Interviewer: The target is a YlxR domain-containing protein from Thermus: MRHVPLRMCVACRRRRPKGELLRILMTPEGFRLDPTGKLPGRGAYVCPDNPDCWAEKKLRRFAGARAKALSEALWAHLGGKDGQSTHLPAG

The starting design is an 89-residue minibinder: MTKKELEEIFKVLQGIFEKHKVSFVQFEFEDENYAIDKKGNVEKIENGMDFALKHEKAIMIQPKEPGMSLKEFLEYLEELGDDYDIIDQ

Predicted complex (target, then binder):
Amino acid sequence: MRHVPLRMCVACRRRRPKGELLRILMTPEGFRLDPTGKLPGRGAYVCPDNPDCWAEKKLRRFAGARAKALSEALWAHLGGKDGQSTHLPAG
Amino acid sequence: MTKKELEEIFKVLQGIFEKHKVSFVQFEFEDENYAIDKKGNVEKIENGMDFALKHEKAIMIQPKEPGMSLKEFLEYLEELGDDYDIIDQ
């Protein structure tokens, strides 16, 4: 039997294997997305494959006044570029 | 949350403070967010992100499901043992 760490999505509140979720790293300077999951620090998790979980309304319980900024960051990272031809952002 | 509820929750959380060397445990109970320190001082917090951004050494515990009673929540905490969401390495 395989030991699989589970985490709860802060938006939909479903528990999923940690590797299936996008980590939100929280620091004294603010939050940042951690797609590798390897940055040191305290993380929260969100579904990367469900756009409903990126909605400001769904994030407000966890993020409060920061829900809009978090939603925008999630959409920028995961949203309209998914399944599209994408390149590294211009510097 | 009542004083009795707080005392019962804190009793279960004592081991977390010793094992993980954290200053706070933040948790959700009855759809409200709380943070408690190792002395048992409890604070009702507006949301989990703001508290986590201010306090580096904390663990955040989410309920198994919304609307758990105190008894269900305490049983869940006991079942978790060391298998709870550890936000800090």

How does it sit?

Designer: Its second helix lays Met49, Ala52 and Leu53 across a target patch that includes Met26, Phe31 and Phe62. Around them, binder Glu28, Asp31, Asp50 and Asp85 form salt bridges with target arginines. All structures and outcomes here are computed predictions, untested by experiment.

Interviewer: What does L53M/E56S do to the binder?

Designer: Leu53 rests on target Met26, Gly30 and Arg66, and Glu56 on target Pro28. Predicted binding is improved, making this the parent sequence, the base for further changes. Met53 keeps leucine's partners and Ser56 grazes target Arg42, which doesn't explain the gain.

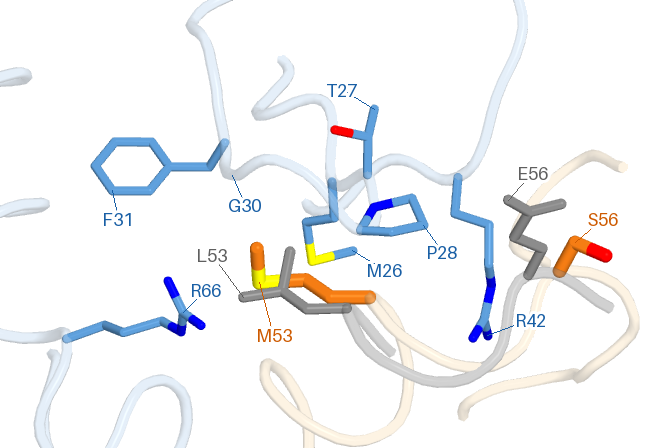
L53M/E56S near target Met26, Pro28 and Arg66, with old side chains gray, new ones orange and target residues blue. In every panel, a dashed line is a polar contact in that particular model; the text follows the consensus of the predictions, so the two can differ.

Interviewer: And G48M?

Designer: Gly48 shares a backbone hydrogen bond with target Phe62. The modelled interaction gets weaker. Methionine keeps that bond and adds packing, but contacts elsewhere with target Met26 and Arg42 disappear, perhaps because the helix shifts.

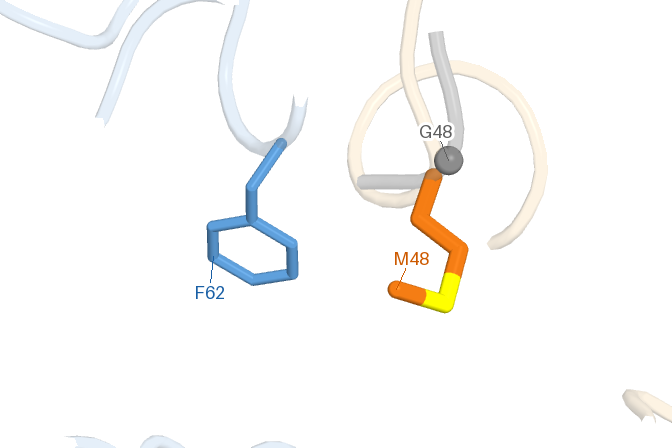
G48M beside target Phe62.

Interviewer: What about A52D?

Designer: Ala52 touches target Met26 and Arg42, its backbone hydrogen-bonding to the arginine. Predicted binding is sharply reduced, with no reliable placement of the binder. The spot probably lacks room for a carboxylate, even beside arginine.

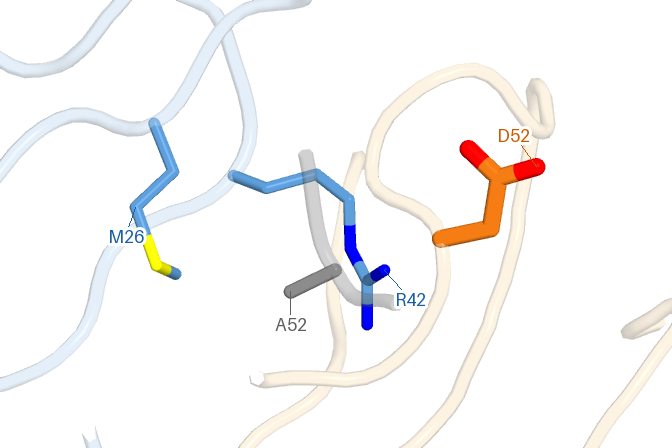
A52D overlaid on the parent's pose, near target Met26 and Arg42.

Interviewer: How does M49I fare?

Designer: Met49 nestles among target Met26, Phe31, Phe62, Ala63, Arg66 and Leu70. The change is predicted to diminish binding greatly, and no convincing pose emerges. Isoleucine is also hydrophobic, but branches near the backbone and probably cannot reach as flexible methionine does.

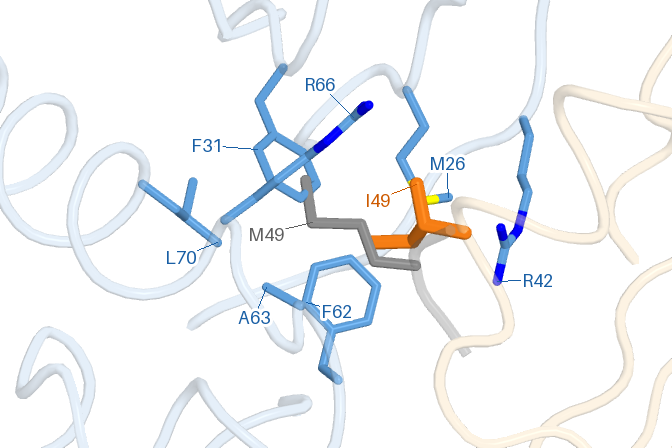
M49I among target Phe31, Phe62 and Leu70.

Interviewer: What happens with F51H/I59L/I87Q?

Designer: Phe51 and Ile59 brush target Arg42, while Ile87 lies against it. The modelled interaction gets much weaker. The pose is uncertain, and the three effects cannot be separated.

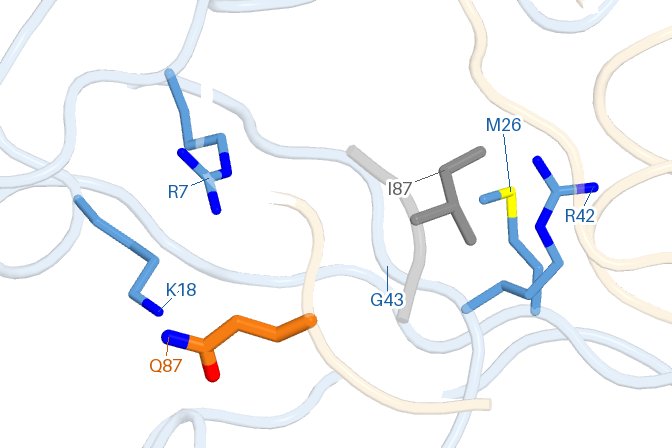
I87Q overlaid on the parent's pose, near target Arg7 and Arg42.

Interviewer: And N47S/D50W/A52Q?

Designer: Asn47 touches target Phe62, Asp50 pairs with target Arg66, and Ala52 meets target Met26 and Arg42. Predicted binding is greatly reduced, leaving no dependable pose. Removing the charge or crowding position 52 could each contribute.

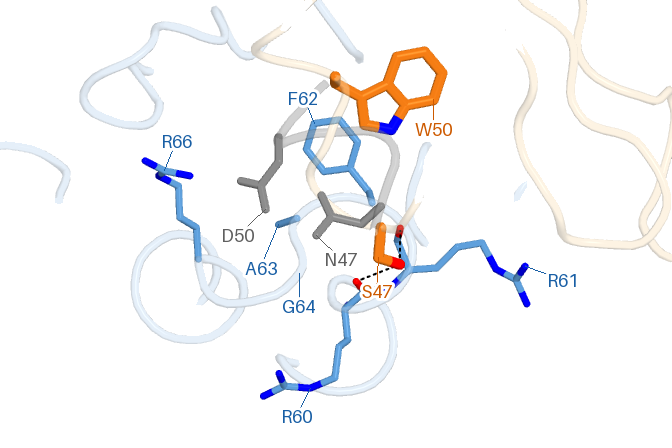
N47S and D50W near target Phe62 and Arg66.

Interviewer: What does F51H/Q62I do?

Designer: Phe51 skims target Arg42, and Gln62 leans on target Met8. This variant is predicted to diminish binding. Ile62 reaches target Met8 and Arg13, but His51 has no stable partner, and polar links to target Arg42 and Arg7 vanish elsewhere. Either change could be responsible.

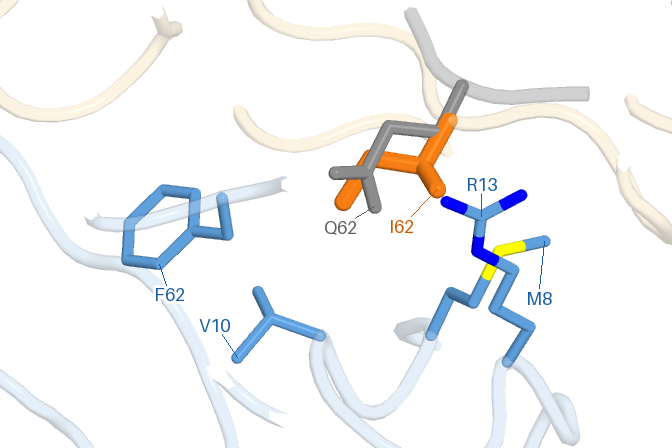
Q62I near target Met8 and Arg13.

Interviewer: How about A58L?

Designer: The Ala58 backbone hydrogen-bonds to target Arg42. Predicted binding is reduced. Leucine makes no lasting contact, and binder Gln26 also loses its bond to that arginine, suggesting that extra bulk disturbs the local fit.

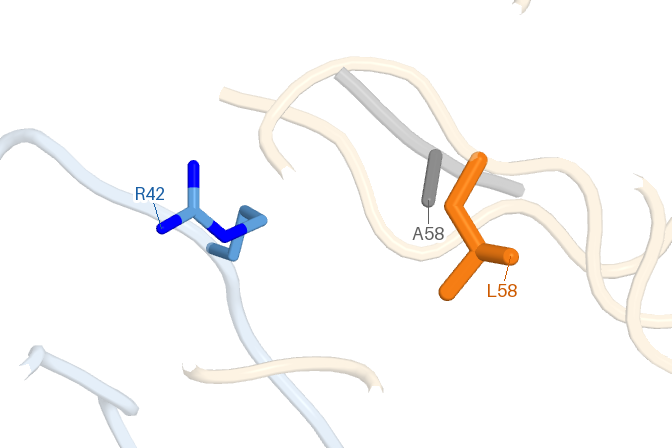
A58L beside target Arg42.

Interviewer: What about G48M/M53L/Q62W?

Designer: Gly48 bonds to the backbone of target Phe62, Met53 covers target Met26, Gly30 and Arg66, and Gln62 touches target Met8. The modelled interaction gets stronger, and this becomes the parent sequence. The restored Leu53 keeps the same partners, Met48 lies against target Phe62, and Trp62 spans target Met8, Val10 and Phe62. Broader hydrophobic coverage may help, though G48M alone was unfavorable and no single change can take the credit.

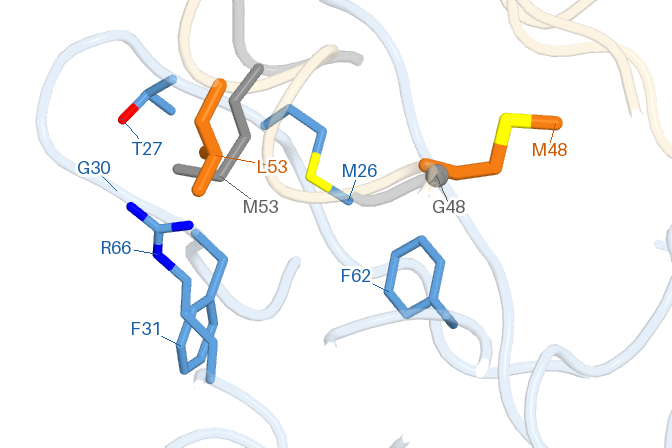
M53L and G48M near target Met26, Phe62 and Arg66.

Interviewer: And E28R/M49V/D83S?

Designer: Glu28 pairs with target Arg13 and Arg61, Asp83 with target Arg7, and Met49 fills the pocket by target Phe31. Predicted binding is reduced severely, and the binder's position becomes unclear. Lost salt bridges, charge repulsion and an underfilled pocket are all plausible causes.

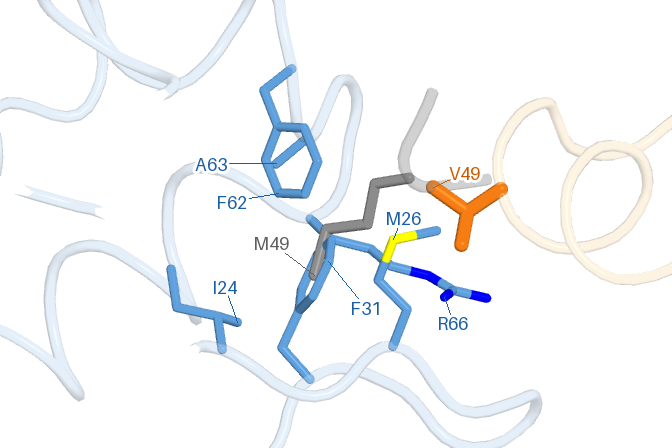
M49V among target Met26, Phe31 and Phe62.

Interviewer: How does N47F fare?

Designer: Asn47 sits against target Phe62 and Ala63. The modelled interaction gets far weaker. The ring contacts target Arg61, Phe62 and Gly64, while binder Ala58 loses its bond to target Arg42. A bulky loop residue may displace the binder, though the contacts hardly explain so large a drop.

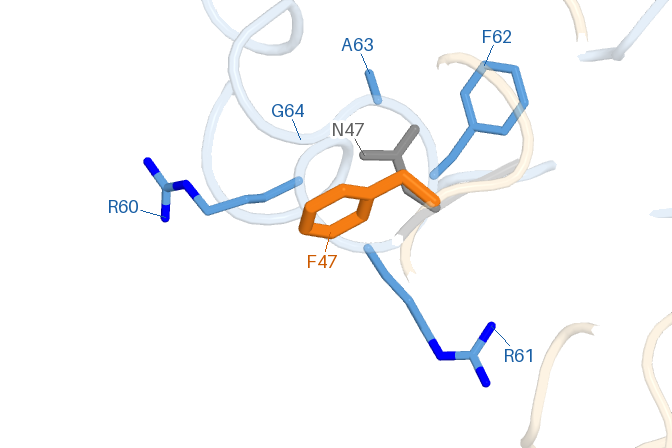
N47F near target Arg61, Phe62 and Gly64.

Interviewer: What does A52G do?

Designer: Ala52 touches target Met26 and bonds through its backbone to target Arg42. Glycine is predicted to boost binding and joins the parent sequence. It only grazes that methionine, while binder Asp85 gains a backbone bond to target Arg7 and salt bridges to target Arg7 and Arg23 disappear. Removing the methyl may let the binder settle differently, consistent with a cramped spot.

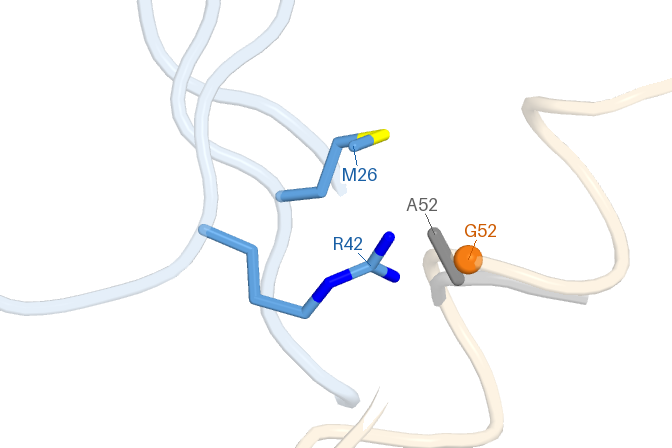
A52G beside target Met26 and Arg42.

Interviewer: And K57E?

Designer: Lys57 has no regular target partner. Predicted binding is essentially unchanged, so lysine stays. Glutamate merely brushes target Arg42, probably too loosely for its charge to matter.

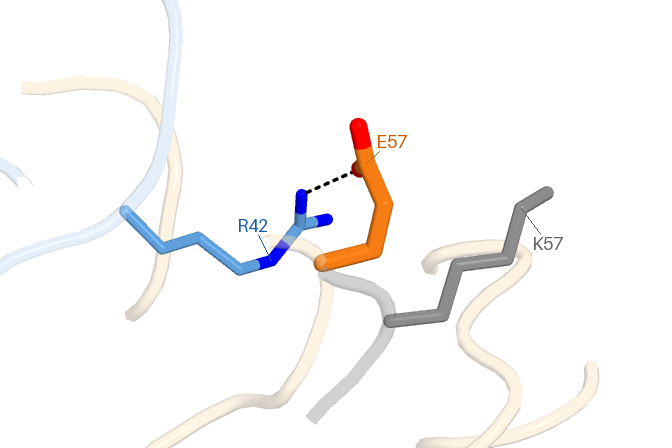
K57E near target Arg42.

Interviewer: What about K57E/I59V?

Designer: Lys57 is unengaged, and Ile59 skims target Arg42. The modelled interaction stays about the same, and neither change is kept. Val59 packs against that arginine and Glu57 grazes it, apparently adding little.

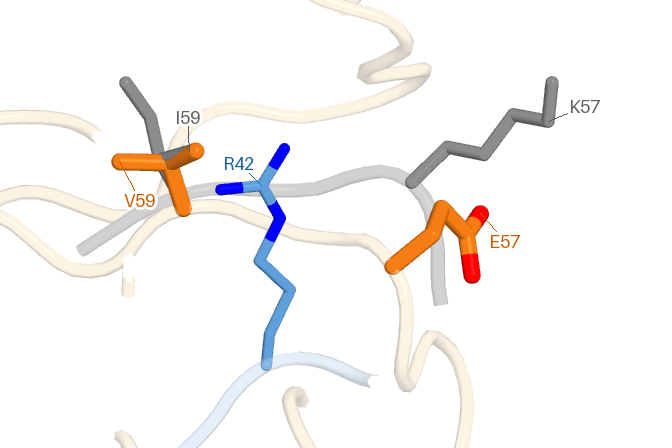
K57E/I59V near target Arg42.

Interviewer: What happens with W62M?

Designer: Trp62 covers target Met8, Val10 and Phe62. Predicted binding is reduced. Methionine touches only target Val10 and Arg13, and binder Asp31 loses its salt bridge to target Arg61. This suggests the broad ring suits that hydrophobic surface better than a thin chain.

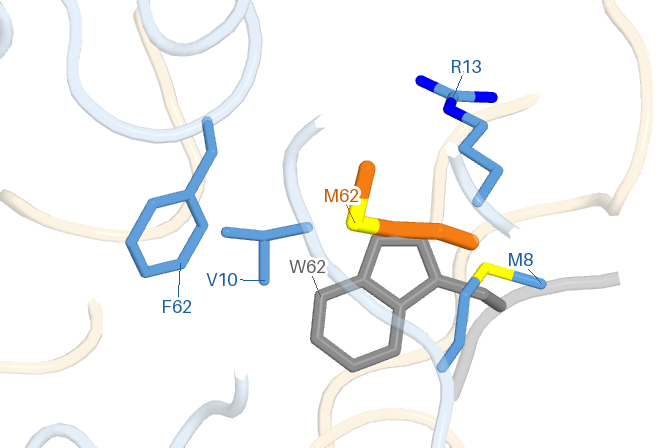
W62M among target Met8, Val10, Arg13 and Phe62.

Interviewer: And M49V/A58M/I59T?

Designer: Met49 contacts target Phe31, Phe62, Ala63 and Arg66, while Ala58 and Ile59 lightly touch target Arg42. The variant is predicted to diminish binding drastically, with no trustworthy pose. That echoes the other branched replacements at 49, though the accompanying changes may contribute.

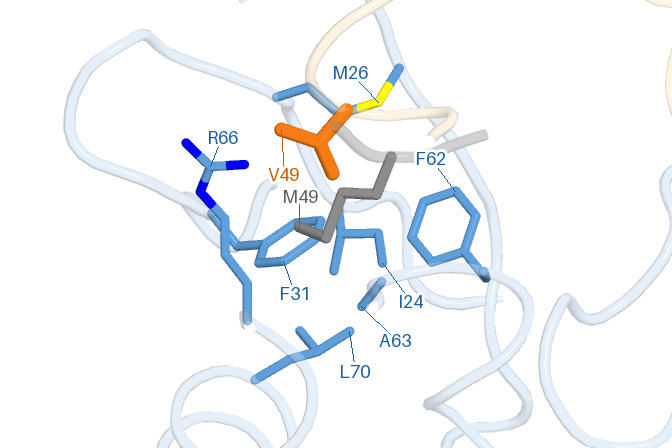
M49V among target Phe31, Phe62 and Leu70.

Interviewer: How does A58V fare?

Designer: Ala58 just reaches target Arg42. The modelled interaction gets much weaker. Valine touches it just as lightly, while binder Asp85 trades its backbone bond to target Arg7 for a salt bridge. Other contacts are gained, so the size of the loss is unexplained, but bulk at 58 again seems unwelcome.

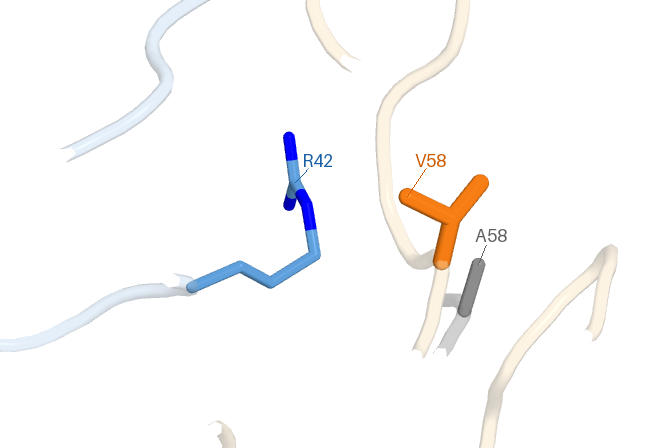
A58V beside target Arg42.

Interviewer: What about L53R?

Designer: Leu53 rests on target Met26, Gly30 and Arg66. Predicted binding is greatly reduced. Arginine instead contacts target Pro28, bonding to its backbone, and brings positive charge near target Arg66. Binder Asn47 and Trp62 also release target Phe62. Repulsion and lost packing probably outweigh the new bond.

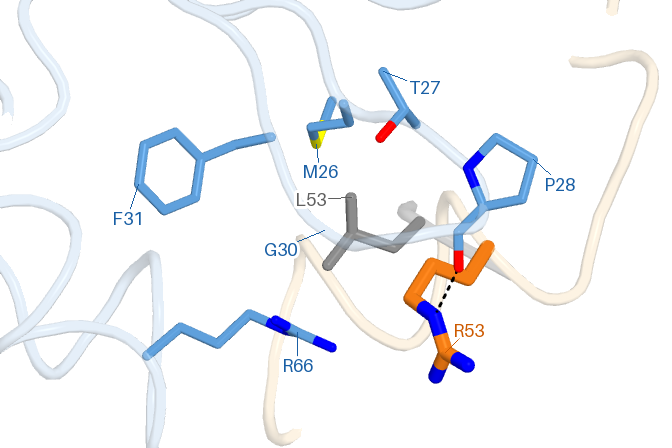
L53R near target Met26, Pro28 and Arg66.

Interviewer: And H20N/I59V?

Designer: His20, in the first helix, has no consistent target contact, and Ile59 brushes target Arg42. The modelled interaction gets weaker. Asn20 and Val59 behave like their predecessors, but binder Asp85 loses its backbone bond to target Arg7. Since I59V was neutral alongside K57E, an indirect effect of H20N is possible.

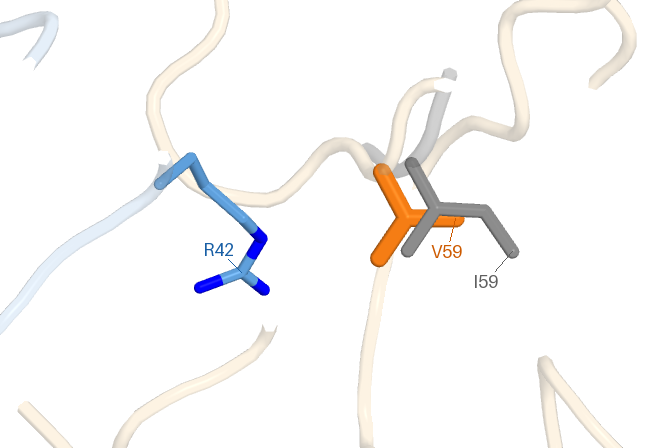
I59V beside target Arg42.

Interviewer: Which design comes out best?

Designer: The one carrying G48M/A52G/E56S/Q62W, with a confidently modelled interface and predicted binding greatly improved over the start: MTKKELEEIFKVLQGIFEKHKVSFVQFEFEDENYAIDKKGNVEKIENMMDFGLKHSKAIMIWPKEPGMSLKEFLEYLEELGDDYDIIDQ

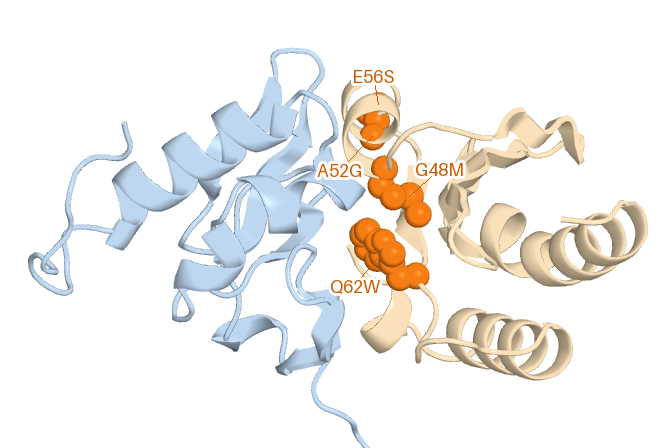
The final complex, target pale blue and binder pale orange, with side chains that differ from the start as orange spheres.

Interviewer: What does this target want from a binder?

Designer: The predictions favor a hydrophobic center: unbranched Met49 against target Phe31 and Phe62, leucine or methionine at 53 over target Met26, and broad Trp62 across target Met8, Val10 and Phe62. Binder Met48 adds packing, but is favored only in combination.

Around that center, the favored design keeps acids facing target arginines: Glu28 with Arg13 and Arg61, Asp31 with Arg61, and Asp50 with Arg66. The backbone of its tail hydrogen-bonds to target Arg7.

The predictions also favor small residues near target Arg42, with glycine at binder position 52 and alanine at 58. They argue against enlarging either, branching at 49, phenylalanine at 47 and arginine at 53.